Fitting a minibinder to a PLD phosphodiesterase domain

A lone arginine stands out at this site, on a strand near hydrophobic side chains, histidines and acidic residues. The target is a PLD phosphodiesterase domain-containing protein from Bacillales, possibly just one domain of it, and the binder is a helical, 87-residue minibinder. All structures and binding outcomes here are computed, not measured.

Target: MKTLIVDRTEVIVGSLNMAVVHLHQKDIGIIVREELGHILLIDTKDCSEMFIMSSLFKHVSDTNDVLFLQRESPSHADLFIFNGAINPLNKKIIKEIKLALKNIKSKKFELKLINNHDESIWDKWENWKYEEQLRIQSDHYLAILNASKLGFELLTHQCAYLASSYSGHAHFDWNSTSTSIELIIRNIARNT

Starting binder: SKISREILEELKEKAEEIIDMIENGGDKDEIKAKFIQLYKEIRKYSQLKKFSDKFEELLNENGGNLNMEDAFVAARGLLRAVQKMLQ

Here is the predicted structure of the unmutated complex.
Amino acid sequence: MKTLIVDRTEVIVGSLNMAVVHLHQKDIGIIVREELGHILLIDTKDCSEMFIMSSLFKHVSDTNDVLFLQRESPSHADLFIFNGAINPLNKKIIKEIKLALKNIKSKKFELKLINNHDESIWDKWENWKYEEQLRIQSDHYLAILNASKLGFELLTHQCAYLASSYSGHAHFDWNSTSTSIELIIRNIARNT
Amino acid sequence: SKISREILEELKEKAEEIIDMIENGGDKDEIKAKFIQLYKEIRKYSQLKKFSDKFEELLNENGGNLNMEDAFVAARGLLRAVQKMLQ
């Protein structure tokens, strides 16, 4: 069983107690950008990084940890990933999390790298109404991906599919509303 | 100046056509021609300046060989902006 070593930190902000898994985008081969005010774009370098994205979404689904994927460039966006029903984060709380991470020593944690190749799961999802399962907000510097447990299961499956198939991207327009933008996830190695 | 509903519906249809052609593996030269036509229309409107700037950037990159995945993202972005304006 393959694992990814990540930094995991217990953080308290007001009444919220959460575990934060902290990663740098360069270390997992992804780039996160806000595009045109309407798209959150996640580019993965190849199939192994797409499996890492799938595994990260599954980790949130299973544990309700908050993920922080830190940008490496001012032209990219920091990405926070969480279940908002359990961890109702806002920009103020996110700022305090980032400050706390500078002052609290993390623990190394082994995150299981799994694939979610079960095609029968798609039958479960085929007829779901996706509204309120995924909410994306972003500016040029900070992106927020807030999803339900079911939303993370779908994201897990879609990323595993992209990692295993000839398809070069998935788009998630089913929650694009006045308060949510569209998510596009691409496997750059397959689309040249 | 405001963009009329009629023009917004036209922009929506043109963006949707490009998106569909890319997803269905359509002819790259035909897609590029439609992408240029859409660029020339949206550049007329200051409210759409960031979209026309992005279209222009993509048309000038790669020696004029329009990248289909980047064109897809730009067309999706325009479509969403137009849909929001139509609400």

The binder makes most of its contacts through helix 4, with help from helices 1 and 3. Each trial mutates the baseline, the best design so far.

What do Val73→Leu and Arg80→Lys do in helix 4? Val73 rests against the target's Ile184 and Arg186, while Arg80 touches His38, hydrogen-bonds to Ser176 and forms a salt bridge with Glu182. Prediction: the modelled interaction gets much weaker, with no reliable pose. Leucine may crowd the strand, or lysine may fail to replace arginine's several hydrogen-bond donors.

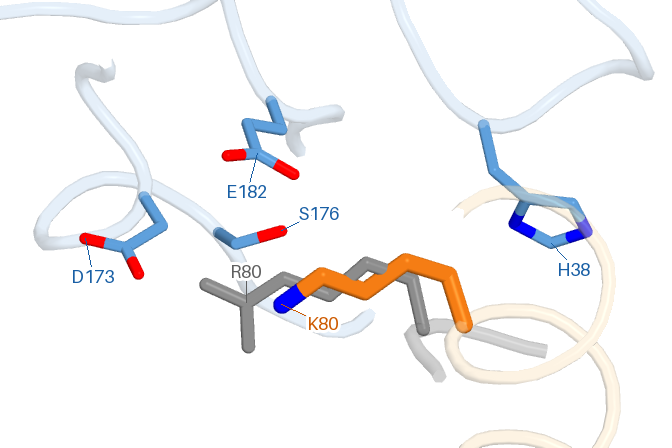
Arg80→Lys near the target's His38, Asp173, Ser176 and Glu182, with the old side chain gray, the new one orange and target residues blue. Here and below, any dashes link polar atoms that lie close in one sampled model; only those that persist from model to model count as bonds in the text.

What about Arg80→Glu alone, reversing the charge beside the target's Glu182? Prediction: roughly neutral, and the baseline stays. The binder takes a different pose, in which Glu80 has no lasting target contact, so this says little about whether the original arrangement tolerates an acid.

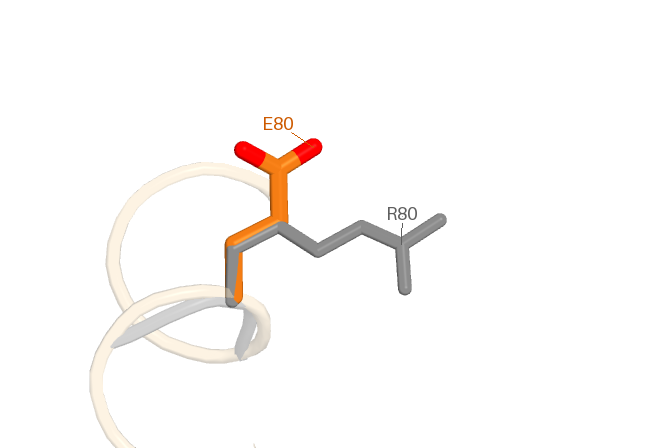
Arg80→Glu, with the two designs superimposed.

How do Glu23→Asp and Gly77→Ala fare? Glu23, in helix 1, hydrogen-bonds to the target's His171, and Gly77, in helix 4, grazes Leu36, His38 and Ile39. Prediction: the pair is beneficial and becomes the baseline. Ala77 nestles against Leu36 and Ile39, while Asp23 only brushes His169 and His171. Elsewhere, the binder's Val73 reaches Glu35, and Glu69 and Arg80 gain hydrogen bonds. Alanine plausibly fills a small gap and steadies the helix, though neither mutation is tested alone.

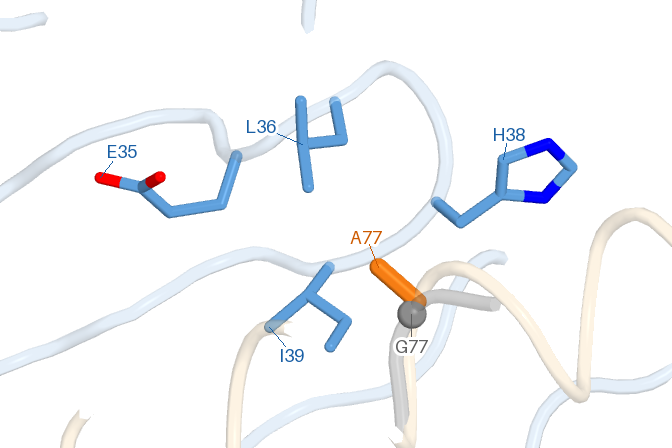
Gly77→Ala beside the target's Glu35, Leu36, His38 and Ile39.

What follows from Phe51→Gln and Ala77→Tyr? Phe51, in helix 3, lies against the target's Leu36 and His38, and Ala77 against Leu36 and Ile39. Prediction: the variant comes out far behind, without a dependable pose. Glutamine gives up hydrophobic surface, and tyrosine may be too large for alanine's space.

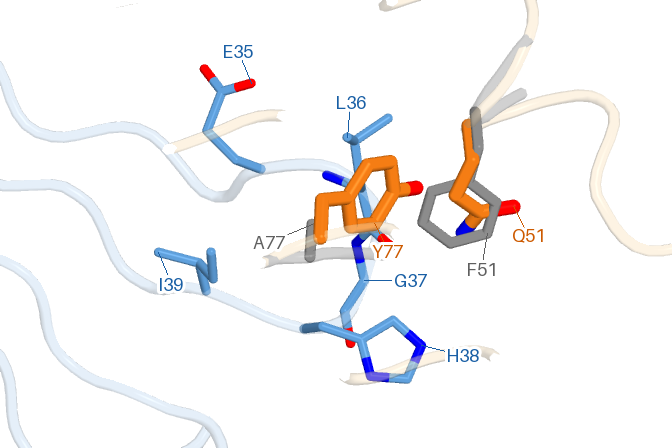
Ala77→Tyr and Phe51→Gln overlaid on the baseline pose, near the target's Leu36, His38 and Ile39.

How does the complex respond to Lys50→Phe and Asp70→His? Lys50, in helix 3, touches the target's Leu36 and hydrogen-bonds to its backbone. Asp70, in helix 4, forms a salt bridge with Arg186. Prediction: the complex is strongly destabilized, and the binder's placement is uncertain. Phenylalanine's ring cannot donate that hydrogen bond, and histidine may be an awkward partner for arginine.

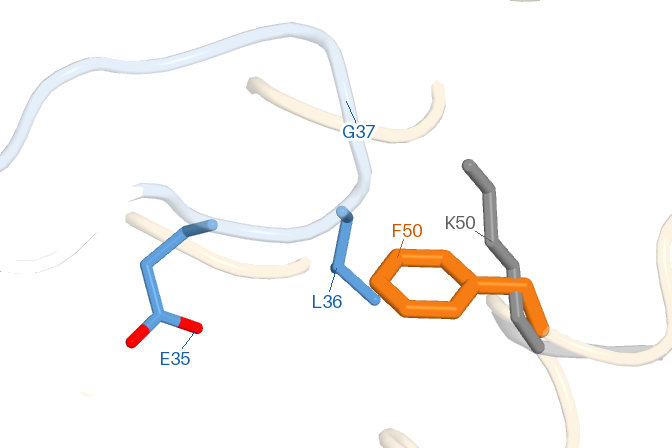
Lys50→Phe overlaid on the baseline pose, beside the target's Glu35, Leu36 and Gly37.

What is the effect of Arg76→Leu and Arg80→Gln? Both helix 4 arginines pair with the target's Glu182 and hydrogen-bond to Asn175. Arg76 also reaches Asp173 and Ile184, and Arg80 touches His38. Prediction: strongly deleterious, with no convincing pose. The likely cost is the loss of both positive charges facing an acidic patch.

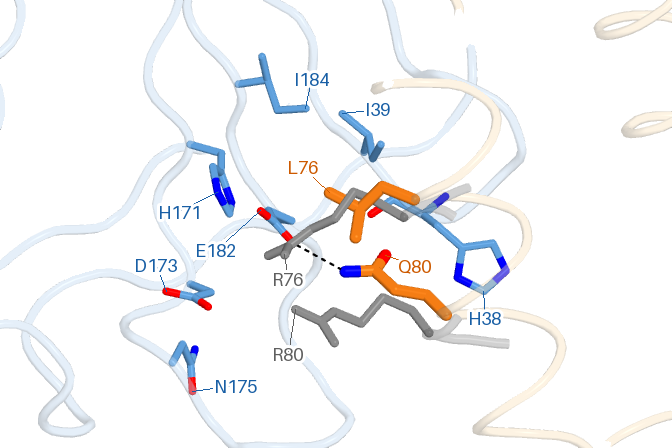
Arg76→Leu and Arg80→Gln near the target's Asp173, Asn175, Glu182 and Ile184.

What does Ile19→Ser do at a helix 1 position with no lasting target contact? Prediction: the modelled interaction gets stronger, and Ser19 joins the baseline. Serine makes no steady contact either, but the binder's Asp23 and Glu69 gain hydrogen bonds to His169, while Ala77 loses Ile39. The effect appears indirect, perhaps a small shift in how the helices sit.

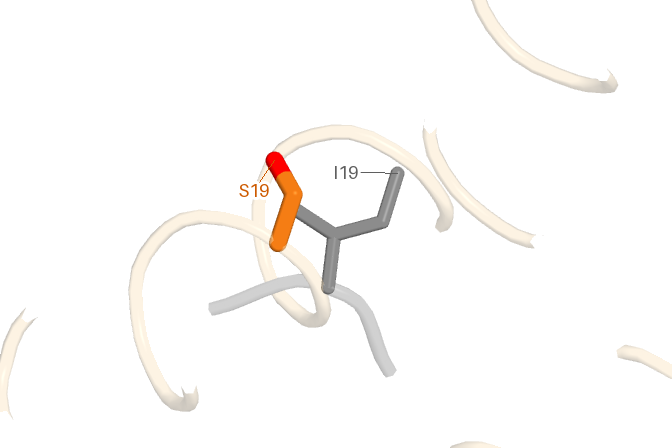
Ile19→Ser, with no target residue near enough to draw.

Where do Lys50→Tyr and Val73→Asn lead? Lys50 still holds the backbone of the target's Leu36, and Val73 sits against Glu35, Ile184 and Arg186. Prediction: this design falls far behind, and no trustworthy pose emerges. Polar asparagine probably suits Ile184 poorly, and a ring may not replace lysine's flexible reach.

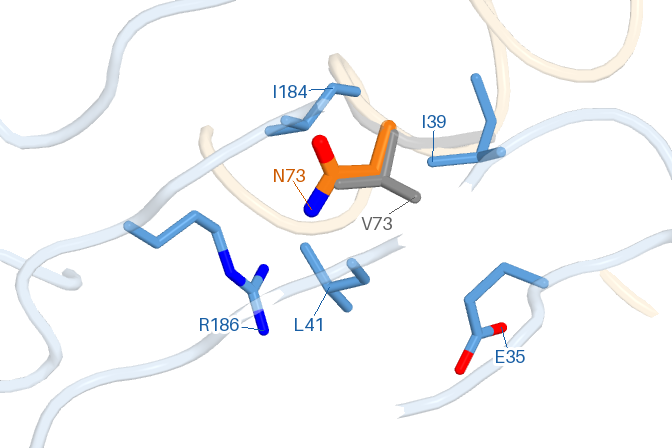
Val73→Asn overlaid on the baseline pose, among the target's Glu35, Ile39, Leu41, Ile184 and Arg186.

What happens with Asp23→Glu and Glu61→Ala? Asp23 now hydrogen-bonds to the target's His169 and His171, while Glu61, in a binder loop, has no regular target partner. Prediction: essentially neutral, so the baseline is kept. Glu23 bonds only to His171, and Ala61 makes no steady contact. Either acid seems workable at position 23.

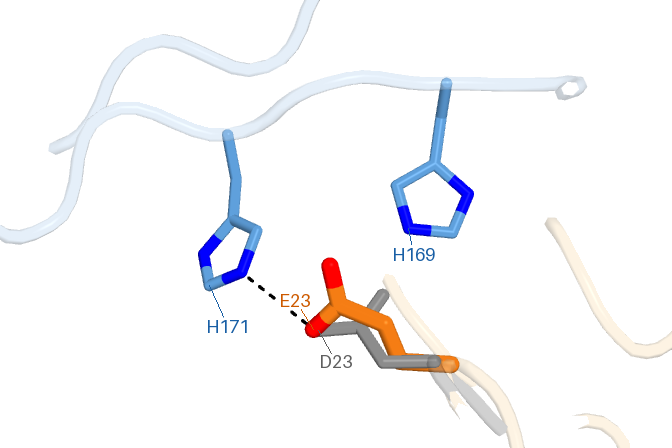
Asp23→Glu beside the target's His169 and His171.

How do Ala77→Lys and Ala81→Thr play out? These helix 4 alanines touch the target's Leu36 and His38, respectively. Prediction: the modelled interaction gets far weaker. The binder shifts to another pose, where neither new residue keeps a target contact. Larger side chains may prevent the helix from lying close.

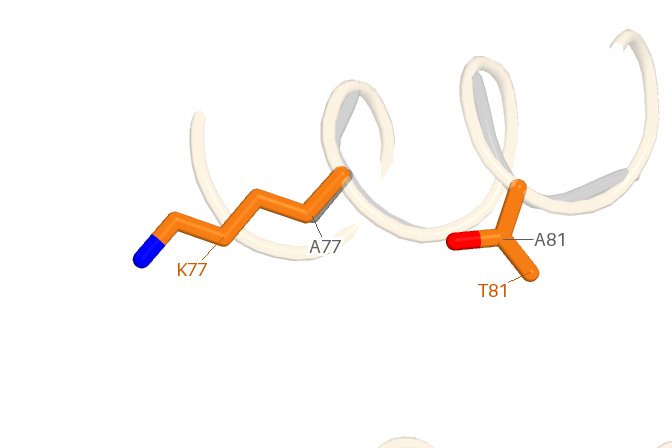
Ala77→Lys and Ala81→Thr, with the two designs superimposed.

What comes of Arg80→Met and Lys84→Ala? Arg80 contacts the target's His38, Asp173, Ser176 and Glu182, and Lys84, farther along helix 4, skims His38 and Ser178. Prediction: the pair is deleterious. Met80 still leans on His38 and Glu182, but the salt bridge and the hydrogen bond to Asp173's backbone are gone, and Ala84 loses touch. Packing alone probably cannot replace those polar bonds.

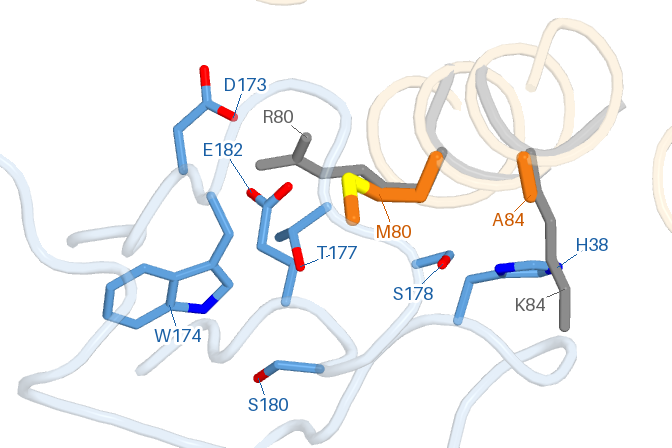
Arg80→Met and Lys84→Ala near the target's His38, Asp173, Ser178 and Glu182.

What do Phe51→Leu and Glu69→Lys bring? Phe51 covers the target's Leu36 and His38. Glu69, in helix 4, hydrogen-bonds to His169 and touches Gly168 and Asn191. Prediction: they greatly destabilize the complex. Leu51 keeps only Leu36, and Lys69 leaves His169 to bond with the backbone at Ile188 and Arg190. The binder's Lys50 and Asn67 also lose contacts. The new bonds seemingly cannot offset these losses.

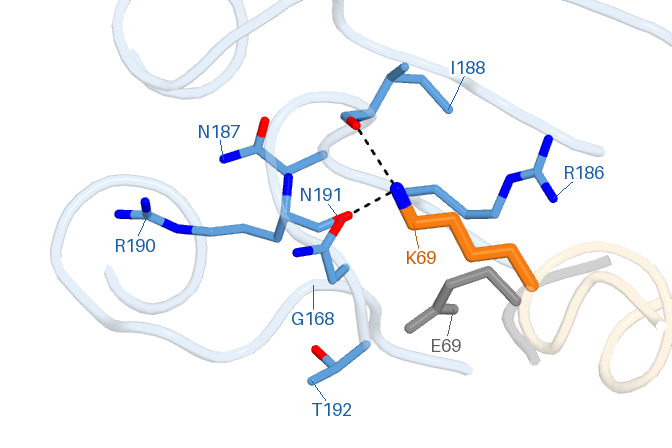
Glu69→Lys near the target's Gly168, Arg186, Ile188, Arg190 and Asn191.

How does the design take Asp23→Leu and Val73→Leu? Asp23 bonds to the target's His169 and His171, and Val73 meets Glu35, Ile184 and Arg186. Prediction: it comes out far behind, with no settled pose. Leu23 cannot make those hydrogen bonds. Both variants containing Leu73 fare badly, which suggests a tight space, although each carries another mutation.

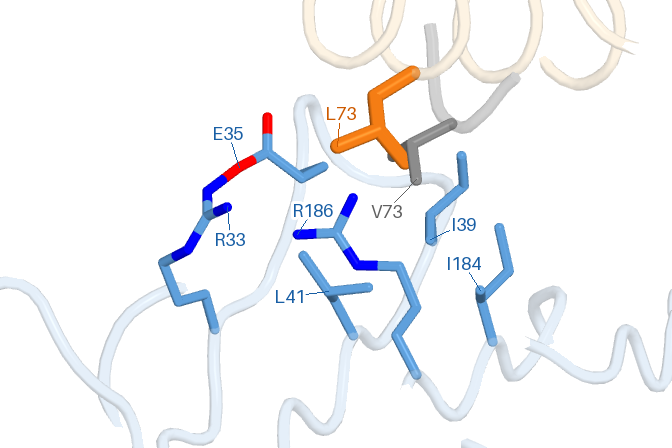
Val73→Leu among the target's Glu35, Ile39, Leu41, Ile184 and Arg186.

What does Phe72→Leu change in helix 4, where the ring lies across the target's His169, His171 and Ile184? Prediction: the modelled interaction gets weaker. Leu72 retains only His169. The binder's Arg76 picks up His171, but Asn67 and Glu69 lose Asn191. A broad, flat ring apparently spans this surface better.

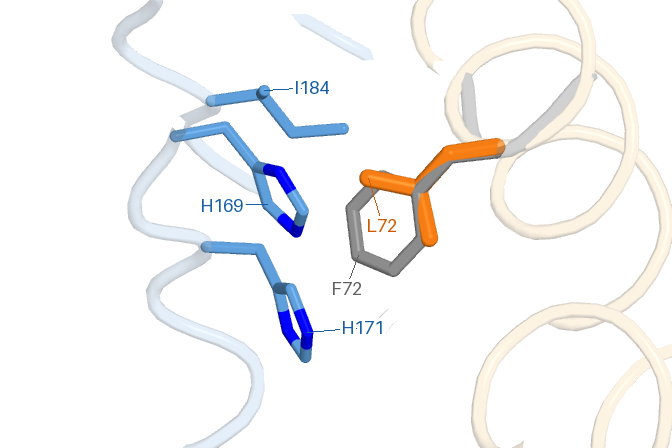
Phe72→Leu beside the target's His169, His171 and Ile184.

What results from Asp70→Asn and Ala74→Leu in helix 4? Asp70 has its salt bridge to the target's Arg186, and Ala74 just reaches Leu36. Prediction: the pair stabilizes the complex and becomes the baseline. Asn70 hydrogen-bonds to Arg186, so a charge seems unnecessary there. Leu74 only brushes Glu35 and Leu36, while Lys50 stops packing against Leu36 and Phe51 loses His38. These contacts do not explain the gain.

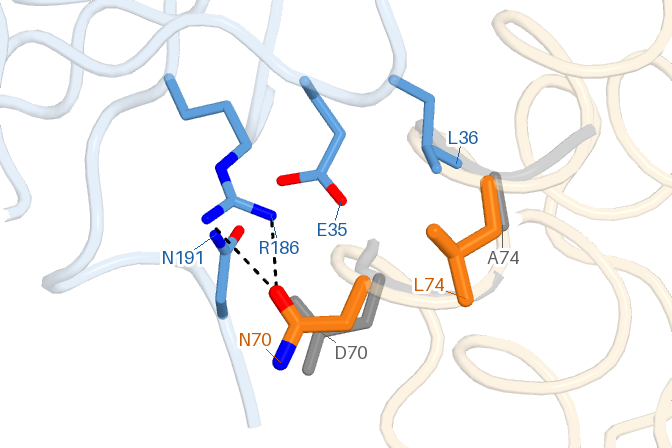
Asp70→Asn and Ala74→Leu near the target's Glu35, Leu36, Arg186 and Asn191.

The best design carries Ile19→Ser, Glu23→Asp, Asp70→Asn, Ala74→Leu and Gly77→Ala. It comes out far ahead of the start in the prediction, with a confidently modelled interface.

Final binder: SKISREILEELKEKAEEISDMIDNGGDKDEIKAKFIQLYKEIRKYSQLKKFSDKFEELLNENGGNLNMENAFVLARALLRAVQKMLQ

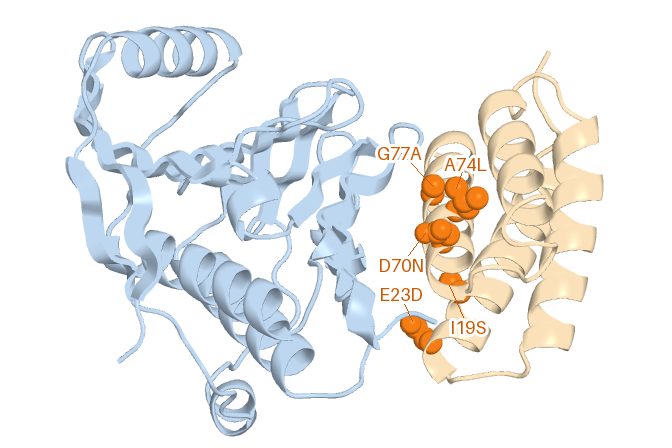
The final complex, with the target pale blue, the binder pale orange and side chains that differ from the start as orange spheres.

What does this target want from a binder? The predictions favor arginines at binder positions 76 and 80, facing the target's Asp173 and Glu182. For His169 and His171, they favor an aromatic ring at 72, flanked by acids at 23 and 69. Arg186 suits a compact hydrogen-bond acceptor at 70, with valine at 73 fitting between it and Ile184. Around Leu36 and His38, the favored residues are alanines at 77 and 81 and phenylalanine at 51, with Lys54, never varied, pairing with Glu35. Serine at 19 helps from outside the interface.

The predictions argue against shrinking Phe72 and, less firmly because these mutations come in pairs, against bulk at 77, leucine or asparagine at 73, rings at 50, lysine at 69 and uncharged replacements for the two arginines.